Side-chain replacements in a minibinder against a DUF995 protein

The target was a DUF995 domain-containing protein from an Alphaproteobacteria bacterium.

Target sequence: MRLDIGGMTLALALCTAAPGASAQGVLKLAQAASPSESATAQRLVGVAAWNTLVGNSLTGKEDGETLVEYYAPDGTAKSMLGNEISTGKWALVGETICFQYSDQNEMECYKLEVMGNTVTFTDQKGTGTRYEILKGNPKGL

Starting binder sequence: SSREFLEALRKFAEKHGGRGPQYDAERGYWEVEFPEGSLELPISRREDALRKLSEEELEEIKRRIERFAEVNPAARELLEVLERLYREAKA

This is the structural model for those sequences.
């Protein structure tokens, strides 16, 4: 569907320039270009994805050992791998979530996607890791 | 090193329209999705993953690559890279 470039906006182009022609188009363009909100109701990215993890945990396995991480609302992150627990901090930077487990280490930042009950963390090189989301703090971290 | 193998896998994916690699932490696989099928390789995320592979584990990884090569023969280049990096890791 098209763009109608009607000559009417010529007279207005000096004032509302062009943008006005997009006014109805703004809503139409938003609707026409908008991703379906119903079809992907469980797919979240960025800050919206992270907000579903705050107060919750994730789990996966690494070489047969269970990994569980808990993300507290106060910016604390706790990671349990087997018997080893590490405590770090998380912070949002733009649309990424960043972690630091030692004051001497640089923050590691990830893009997030939540789909259903899974979350994928993608590092700066584009490598993703997918985990399962657990409600709350089942390991008491 | 496993880092080198994962980089080769990433480059292969870019060249052939694949997405990934992405690690599935629940199943323990690196996954690359292509239009013609998925390649799922059971290699851990550890830096020393290649050195720690048993012969049986290496053969399973090779079989998965060979199966994918039935639909994308260029994947045989990954076998050559895997074998070289495995030997270097065991040396």
């Amino acid at each position: 569907m098209r763009l109608d470039i009607g000559g009417m906006t010529l007279a207005l182009a000096l004032c509302t320039a062009a943008p006005g022609a997009s006014a109805q188009g703004v809503l139409k363009l938003a609707q026409a270009a908008s991703p379906s909100e119903s079809a992907t109701a469980q797919r979240l990215v960025g800050v919206a994805a992270w907000n579903t993890l705050v107060g919750n945990s994730l789990t996966g396995k690494e070489d047969g050992e269970t990994l569980v991480e808990y993300y507290a609302p106060d910016g604390t992150a706790k990671s349990m791998l087997g018997n080893e627990i590490s405590t770090g901090k998380w912070a949002l930077v733009g649309e990424t979530i960043c972690f630091q487990y030692s004051d001497q280490n640089e923050m590691e930042c990830y893009k997030l996607e939540v789909m259903g009950n899974t979350v994928t963390f993608t590092d700066q090189k584009g490598t993703g890791t997918r985990y399962e989301i657990l409600k709350g703090n089942p390991k008491g971290l | 090193s496993s880092r080198e193998f994962l980089e080769a896998l990433r480059k292969f994916a870019e060249k052939h329209g694949g997405r990934g690699p992405q690690y599935d932490a629940e199943r323990g696989y690196w996954e690359v999705e292509f239009p013609e099928g998925s390649l799922e390789l059971p290699i851990s995320r550890r830096e020393d993953a290649l050195r720690k592979l048993s012969e049986e584990e290496l053969e399973e990884i090779k079989r998965r690559i060979e199966r994918f090569a039935e639909v994308n023969p260029a994947a045989r280049e990954l076998l050559e890279v895997l074998e070289r990096l495995y030997r270097e890791a065991k040396a």

All structures and outcomes here are computed predictions, and none was tested experimentally.

1. A25I/R46I pushed predicted binding downward, so the starting design remained the incumbent, the best design so far. Both replacements put a branched hydrocarbon side chain into a binder loop, and the second removed a positive charge. Neither design could be placed reliably on the target, so no contacts explained the loss.

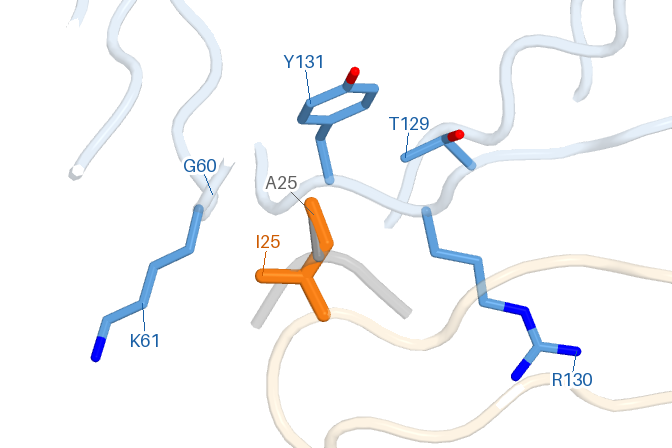
A25I is shown near target G60, K61 and T129 to Y131, with the old side chain gray, the new one orange and target residues blue. Only one of the repeated predictions is pictured each time, with dashes for its possible hydrogen bonds; the text goes by what most predictions agree on, which may be fewer bonds.

2. Against the incumbent, the Y23N/E31Q mutant lost on predicted affinity. It gave up an aromatic ring in the binder's first strand and a negative charge in the second, each for a neutral amide. Its binding position stayed uncertain, leaving the cause open.

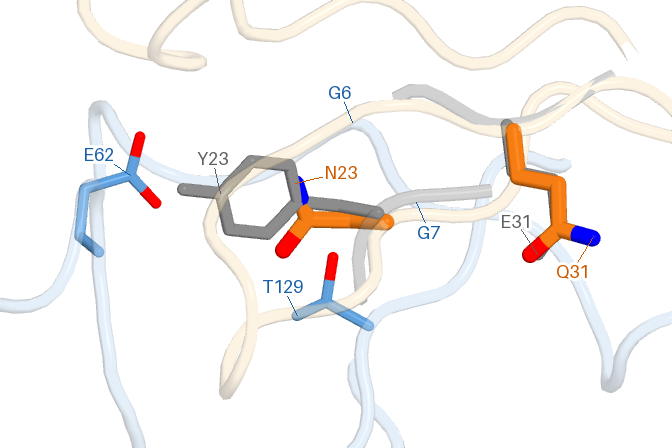
Y23N/E31Q is shown with target G6, G7, E62 and T129, the old binder overlaid on the new pose.

3. The E26R/E31Y mutant's computed affinity was lower than the incumbent's. A charge was reversed in a binder loop, and an acid in the second strand became aromatic. The more positive surface still found no dependable place on the target.

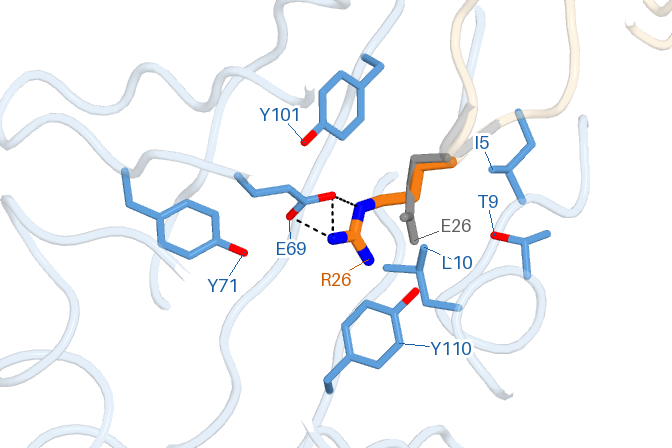
E26R is shown with target residues including E69, Y71, Y101 and Y110, the old binder overlaid on the new pose.

4. Once R10E/A25E was made, the binder was expected to grip more loosely than the incumbent. These replacements moved the charge the other way, adding acids to the first helix and a loop. Again, no trustworthy arrangement emerged to explain the result.

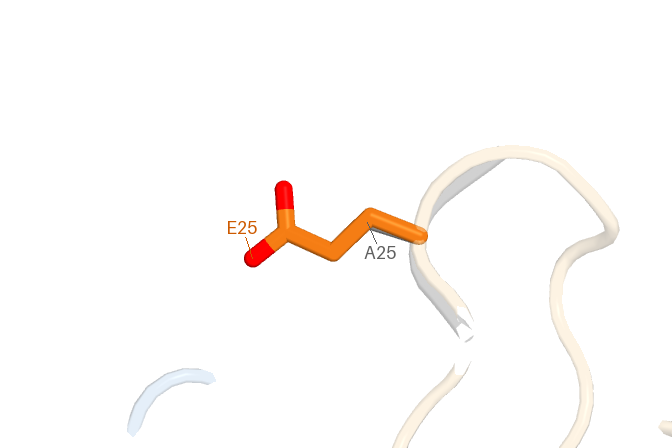
A25E is shown with the old binder overlaid on the new pose and no target residue near enough to draw.

5. Y23F/R45W lowered predicted binding. The binder lost a hydroxyl from its first strand and exchanged a charged loop residue for a bulky indole. The added hydrophobic surface did not settle it onto the target, and the starting design was kept.

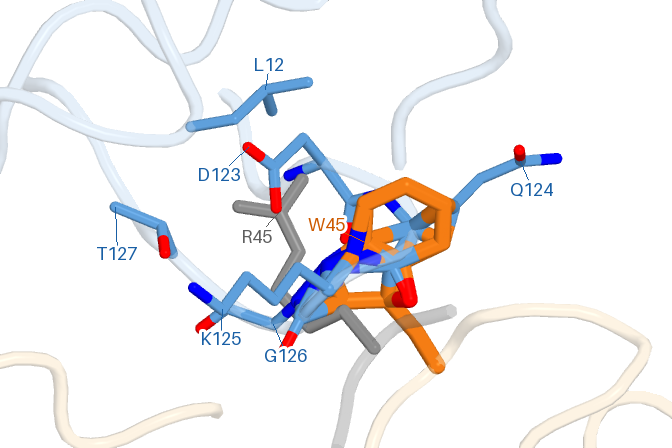
R45W is shown with target L12 and D123 to T127, the old binder overlaid on the new pose.

6. Against the incumbent, the A25T mutant won on predicted affinity by a wide margin and took its place. The binder now had a well-defined position. Its loop residue T25 rested against target G60 and Y131, formed backbone-to-backbone hydrogen bonds with target K61 and R130, and made a further hydrogen bond to the R130 backbone. Threonine offers a methyl for packing and a hydroxyl for bonding, which probably suited this snug spot beside the target's strands. Isoleucine and glutamate, both larger, had not helped here, although each came with a second replacement.

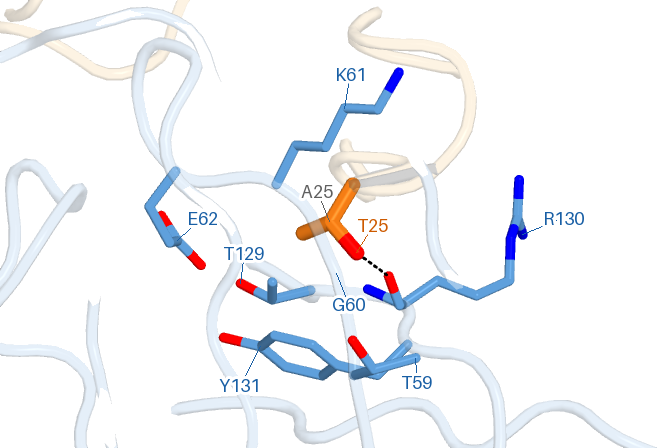
A25T is shown with target T59 to E62 and T129 to Y131, the old binder overlaid on the new pose.

7. The R3K/R45I mutant's modelled affinity fell below that of the A25T incumbent. In the binder's first helix, R3 had leaned on target M8, whereas K3 found no lasting partner. In the loop, R45 had formed a salt bridge with target E62, whereas I45 only lay against target L3 and E62. The binder shifted, and its Y23 met target T129. The new nonpolar contacts apparently did not repay what was lost.

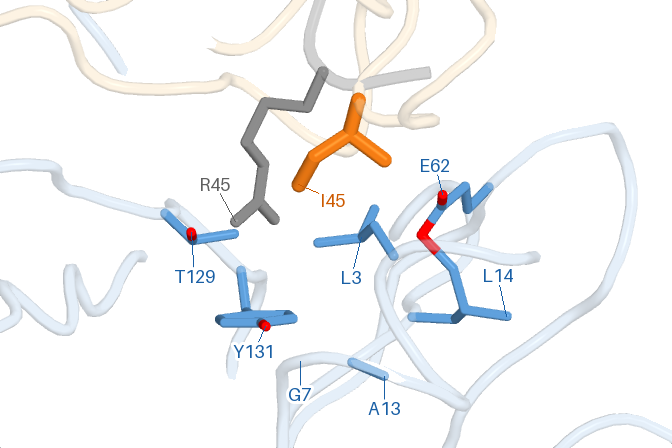
R45I is shown with target residues including L3, E62, T129 and Y131.

8. Once R45K was made, the binder was predicted to grip about as tightly as the incumbent, which was retained. The salt bridge to target E62 gave way to a hydrogen bond from K45 to target T129, and binder Y23 also settled against T129. The salt bridge thus seemed dispensable when another long, positive side chain found a polar partner.

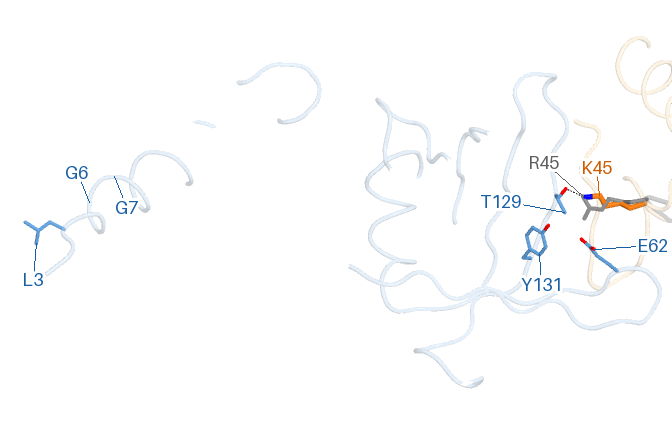
R45K is shown with target L3, G6, G7, E62, T129 and Y131.

9. L6R/Y23K drove predicted binding sharply downward. In the incumbent, L6 of the first helix had touched target M8, and Y23 of the first strand had hydrogen-bonded, backbone to backbone, with target G128 and R130. The mutant could no longer be positioned reliably. Lysine can make the same backbone bonds, so the new charges may instead have disturbed the packing that held the strand in place. Neither replacement could be blamed alone.

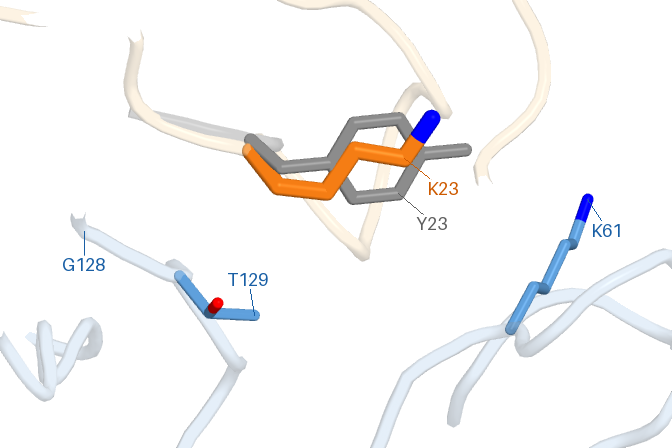
Y23K is shown with target K61, G128 and T129, the mutant overlaid on the earlier design's pose.

10. Against the incumbent, the R45I mutant lost heavily on predicted affinity. The salt bridge to target E62 vanished, and I45 kept no consistent contact. Binder Y23 again reached target T129, as it had with R45K, so the difference probably lay in isoleucine's inability to make a polar side-chain bond. The contacts did not explain why the loss was milder alongside R3K.

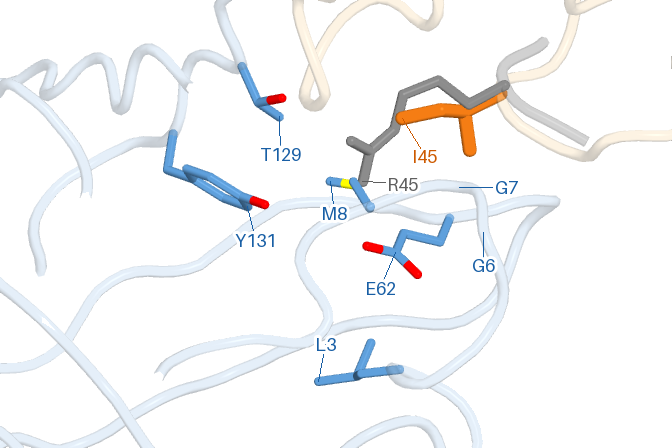
R45I is shown with target residues including M8, E62, T129 and Y131.

11. The R45L mutant's computed affinity was far lower than the incumbent's. L45 lay against target E62 but could not pair with its charge. The binder moved, and its Y23 once more touched target T129. Together with the isoleucine result, this suggested that hydrocarbon is a poor substitute for a charged group at this loop position.

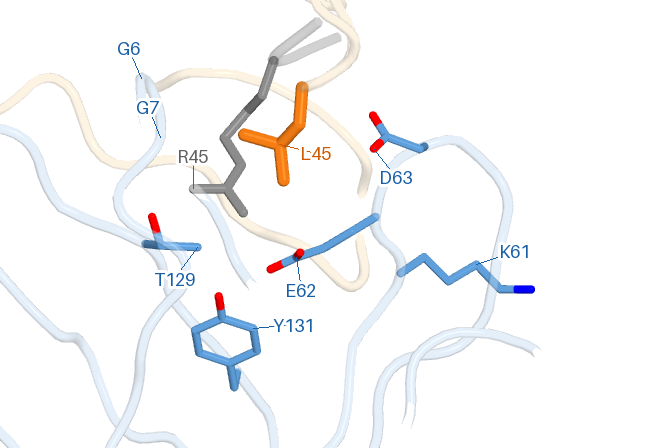
R45L is shown with target G6, G7, K61 to D63, T129 and Y131.

12. Once E26S/R45K was made, the binder was expected to grip more tightly, and this mutant became the incumbent. Binder loop residue E26 had only grazed target E132, whereas S26 hydrogen-bonded to it. K45 again traded the salt bridge with target E62 for a hydrogen bond to target T129. Since R45K alone had tied, E26S was the likely source of the gain, plausibly by replacing repulsion between acids with a small hydrogen-bond donor.

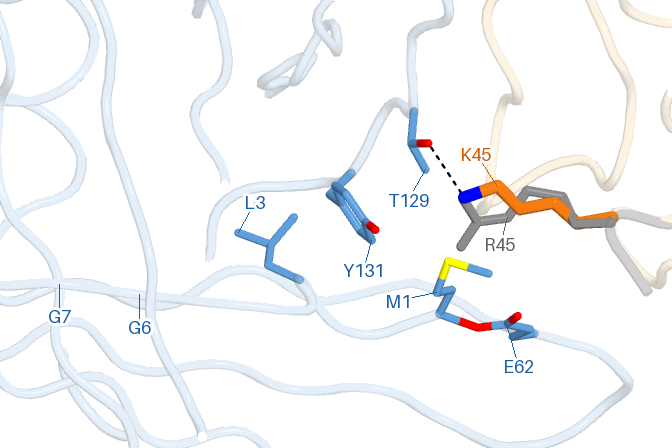
R45K is shown with target residues including M1, L3, E62, T129 and Y131.

13. Q22R/K45R pushed predicted binding steeply downward. In the binder's first strand, Q22 had lain across target T120 and G128 and hydrogen-bonded to target R130, while K45 had bonded to target T129. The mutant had no dependable binding position. Arginine had served as well as lysine at position 45 before, so suspicion fell on R22, a bulky positive group beside target R130, though it was not tried alone.

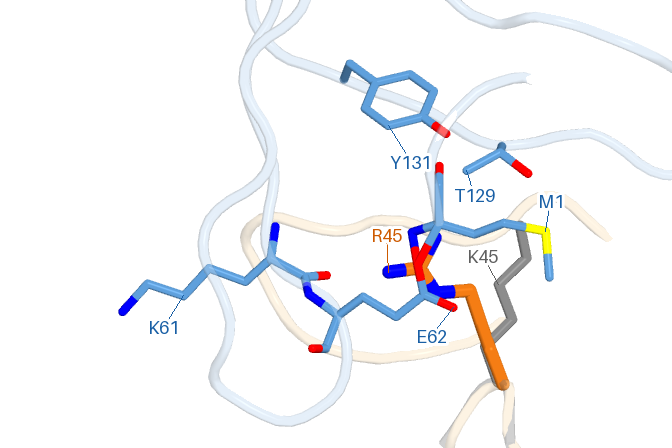
K45R is shown with target M1, K61, E62, T129 and Y131, the mutant overlaid on the earlier design's pose.

14. Against the incumbent, the P21A/E31Y mutant lost by a large margin on modelled affinity, and its placement became uncertain. Binder P21, in the loop entering the first strand, had formed a backbone hydrogen bond with target G128, and binder E31 had formed a salt bridge with target R130. Alanine may have loosened the loop, and tyrosine could not supply the negative charge. Either could have caused the loss.

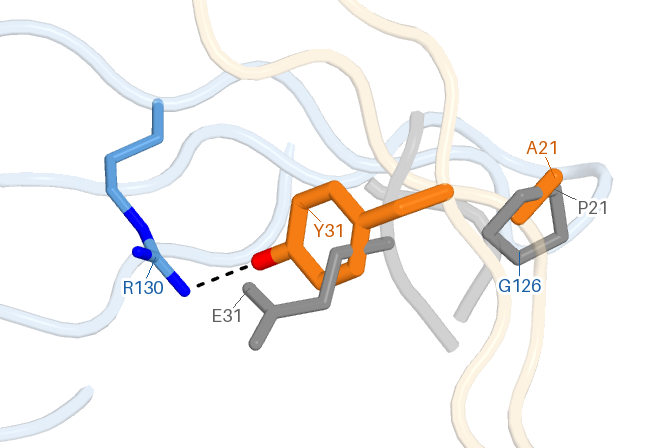
P21A/E31Y is shown with target G126 and R130.

15. The I43Y mutant's predicted affinity was about the same as the incumbent's, and the replacement was not kept. Neither isoleucine nor tyrosine at this binder loop position stayed in touch with the target, so the larger ring presumably had nothing to engage.

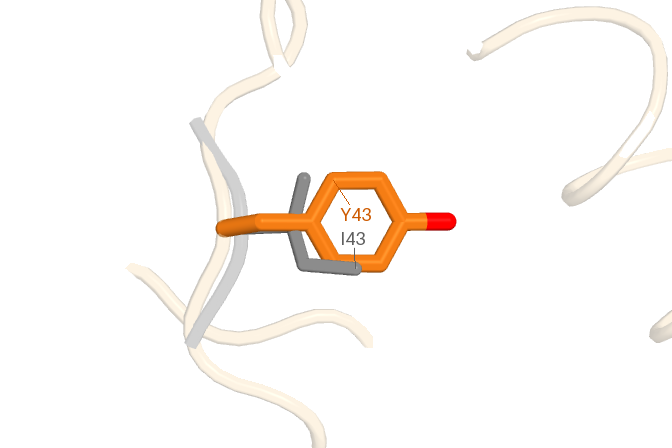
I43Y is shown with no target residue near enough to draw.

16. Once Q22V/L79A was made, the binder was predicted to grip much more tightly, and this mutant became the incumbent. V22 gave up glutamine's hydrogen bond to target R130, but kept its packing against target T120 and G128 and extended it to T129 and R130. Valine favors strands, and its compact shape may have fitted the shallow surface around the glycine. Position 79, in the binder's third helix, made no persistent target contact before or after. Q22V offered the more direct explanation, but L79A could have contributed through the binder's fold.

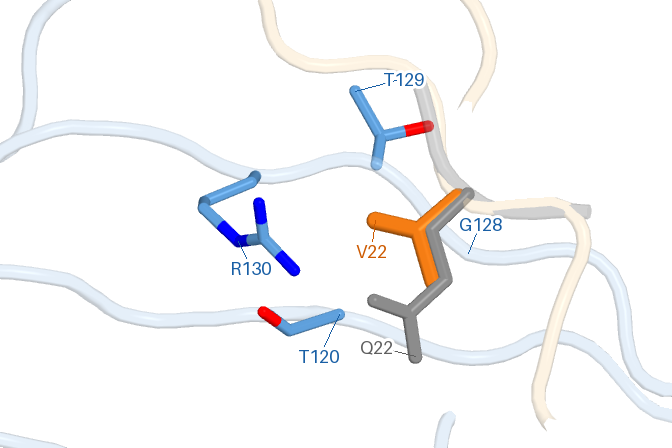
Q22V is shown with target T120, G128, T129 and R130, the old binder overlaid on the new pose.

The best design carried Q22V/A25T/E26S/R45K/L79A. It was predicted to bind far better than the start, with a well-defined interface.

Final binder sequence: SSREFLEALRKFAEKHGGRGPVYDTSRGYWEVEFPEGSLELPISKREDALRKLSEEELEEIKRRIERFAEVNPAARELAEVLERLYREAKA

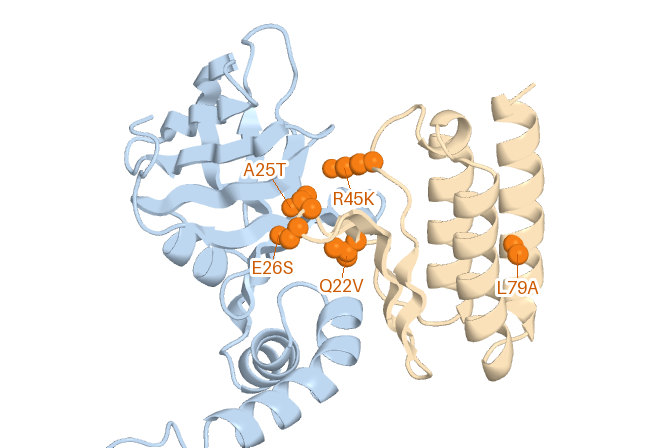
The final complex is shown with the target pale blue, the binder pale orange and side chains that differ from the start as orange spheres.

The predictions favored a binder that paired its backbone with the target strand around G128 to R130, through binder P21, Y23 and T25. Threonine at 25, resting against target G60 and Y131, gave the clearest gain from a single replacement. Compact valine was favored at 22, at least together with A79. Binder D24 and E31 supplied acids for salt bridges with target R130, and K45 hydrogen-bonded to target T129, although arginine did about as well at that position. Serine seemed preferable to glutamate at 26, but its bond to target E132 was not among the final contacts. Around this core, binder R10, W30 and R46 lay against target K125, T127 and D63, respectively.

The models most clearly disfavored isoleucine or leucine at binder position 45. With less certainty, because the replacements came in pairs, they argued against positive charges at 22 or 23, larger side chains at 25, and losing P21 or the acid at 31.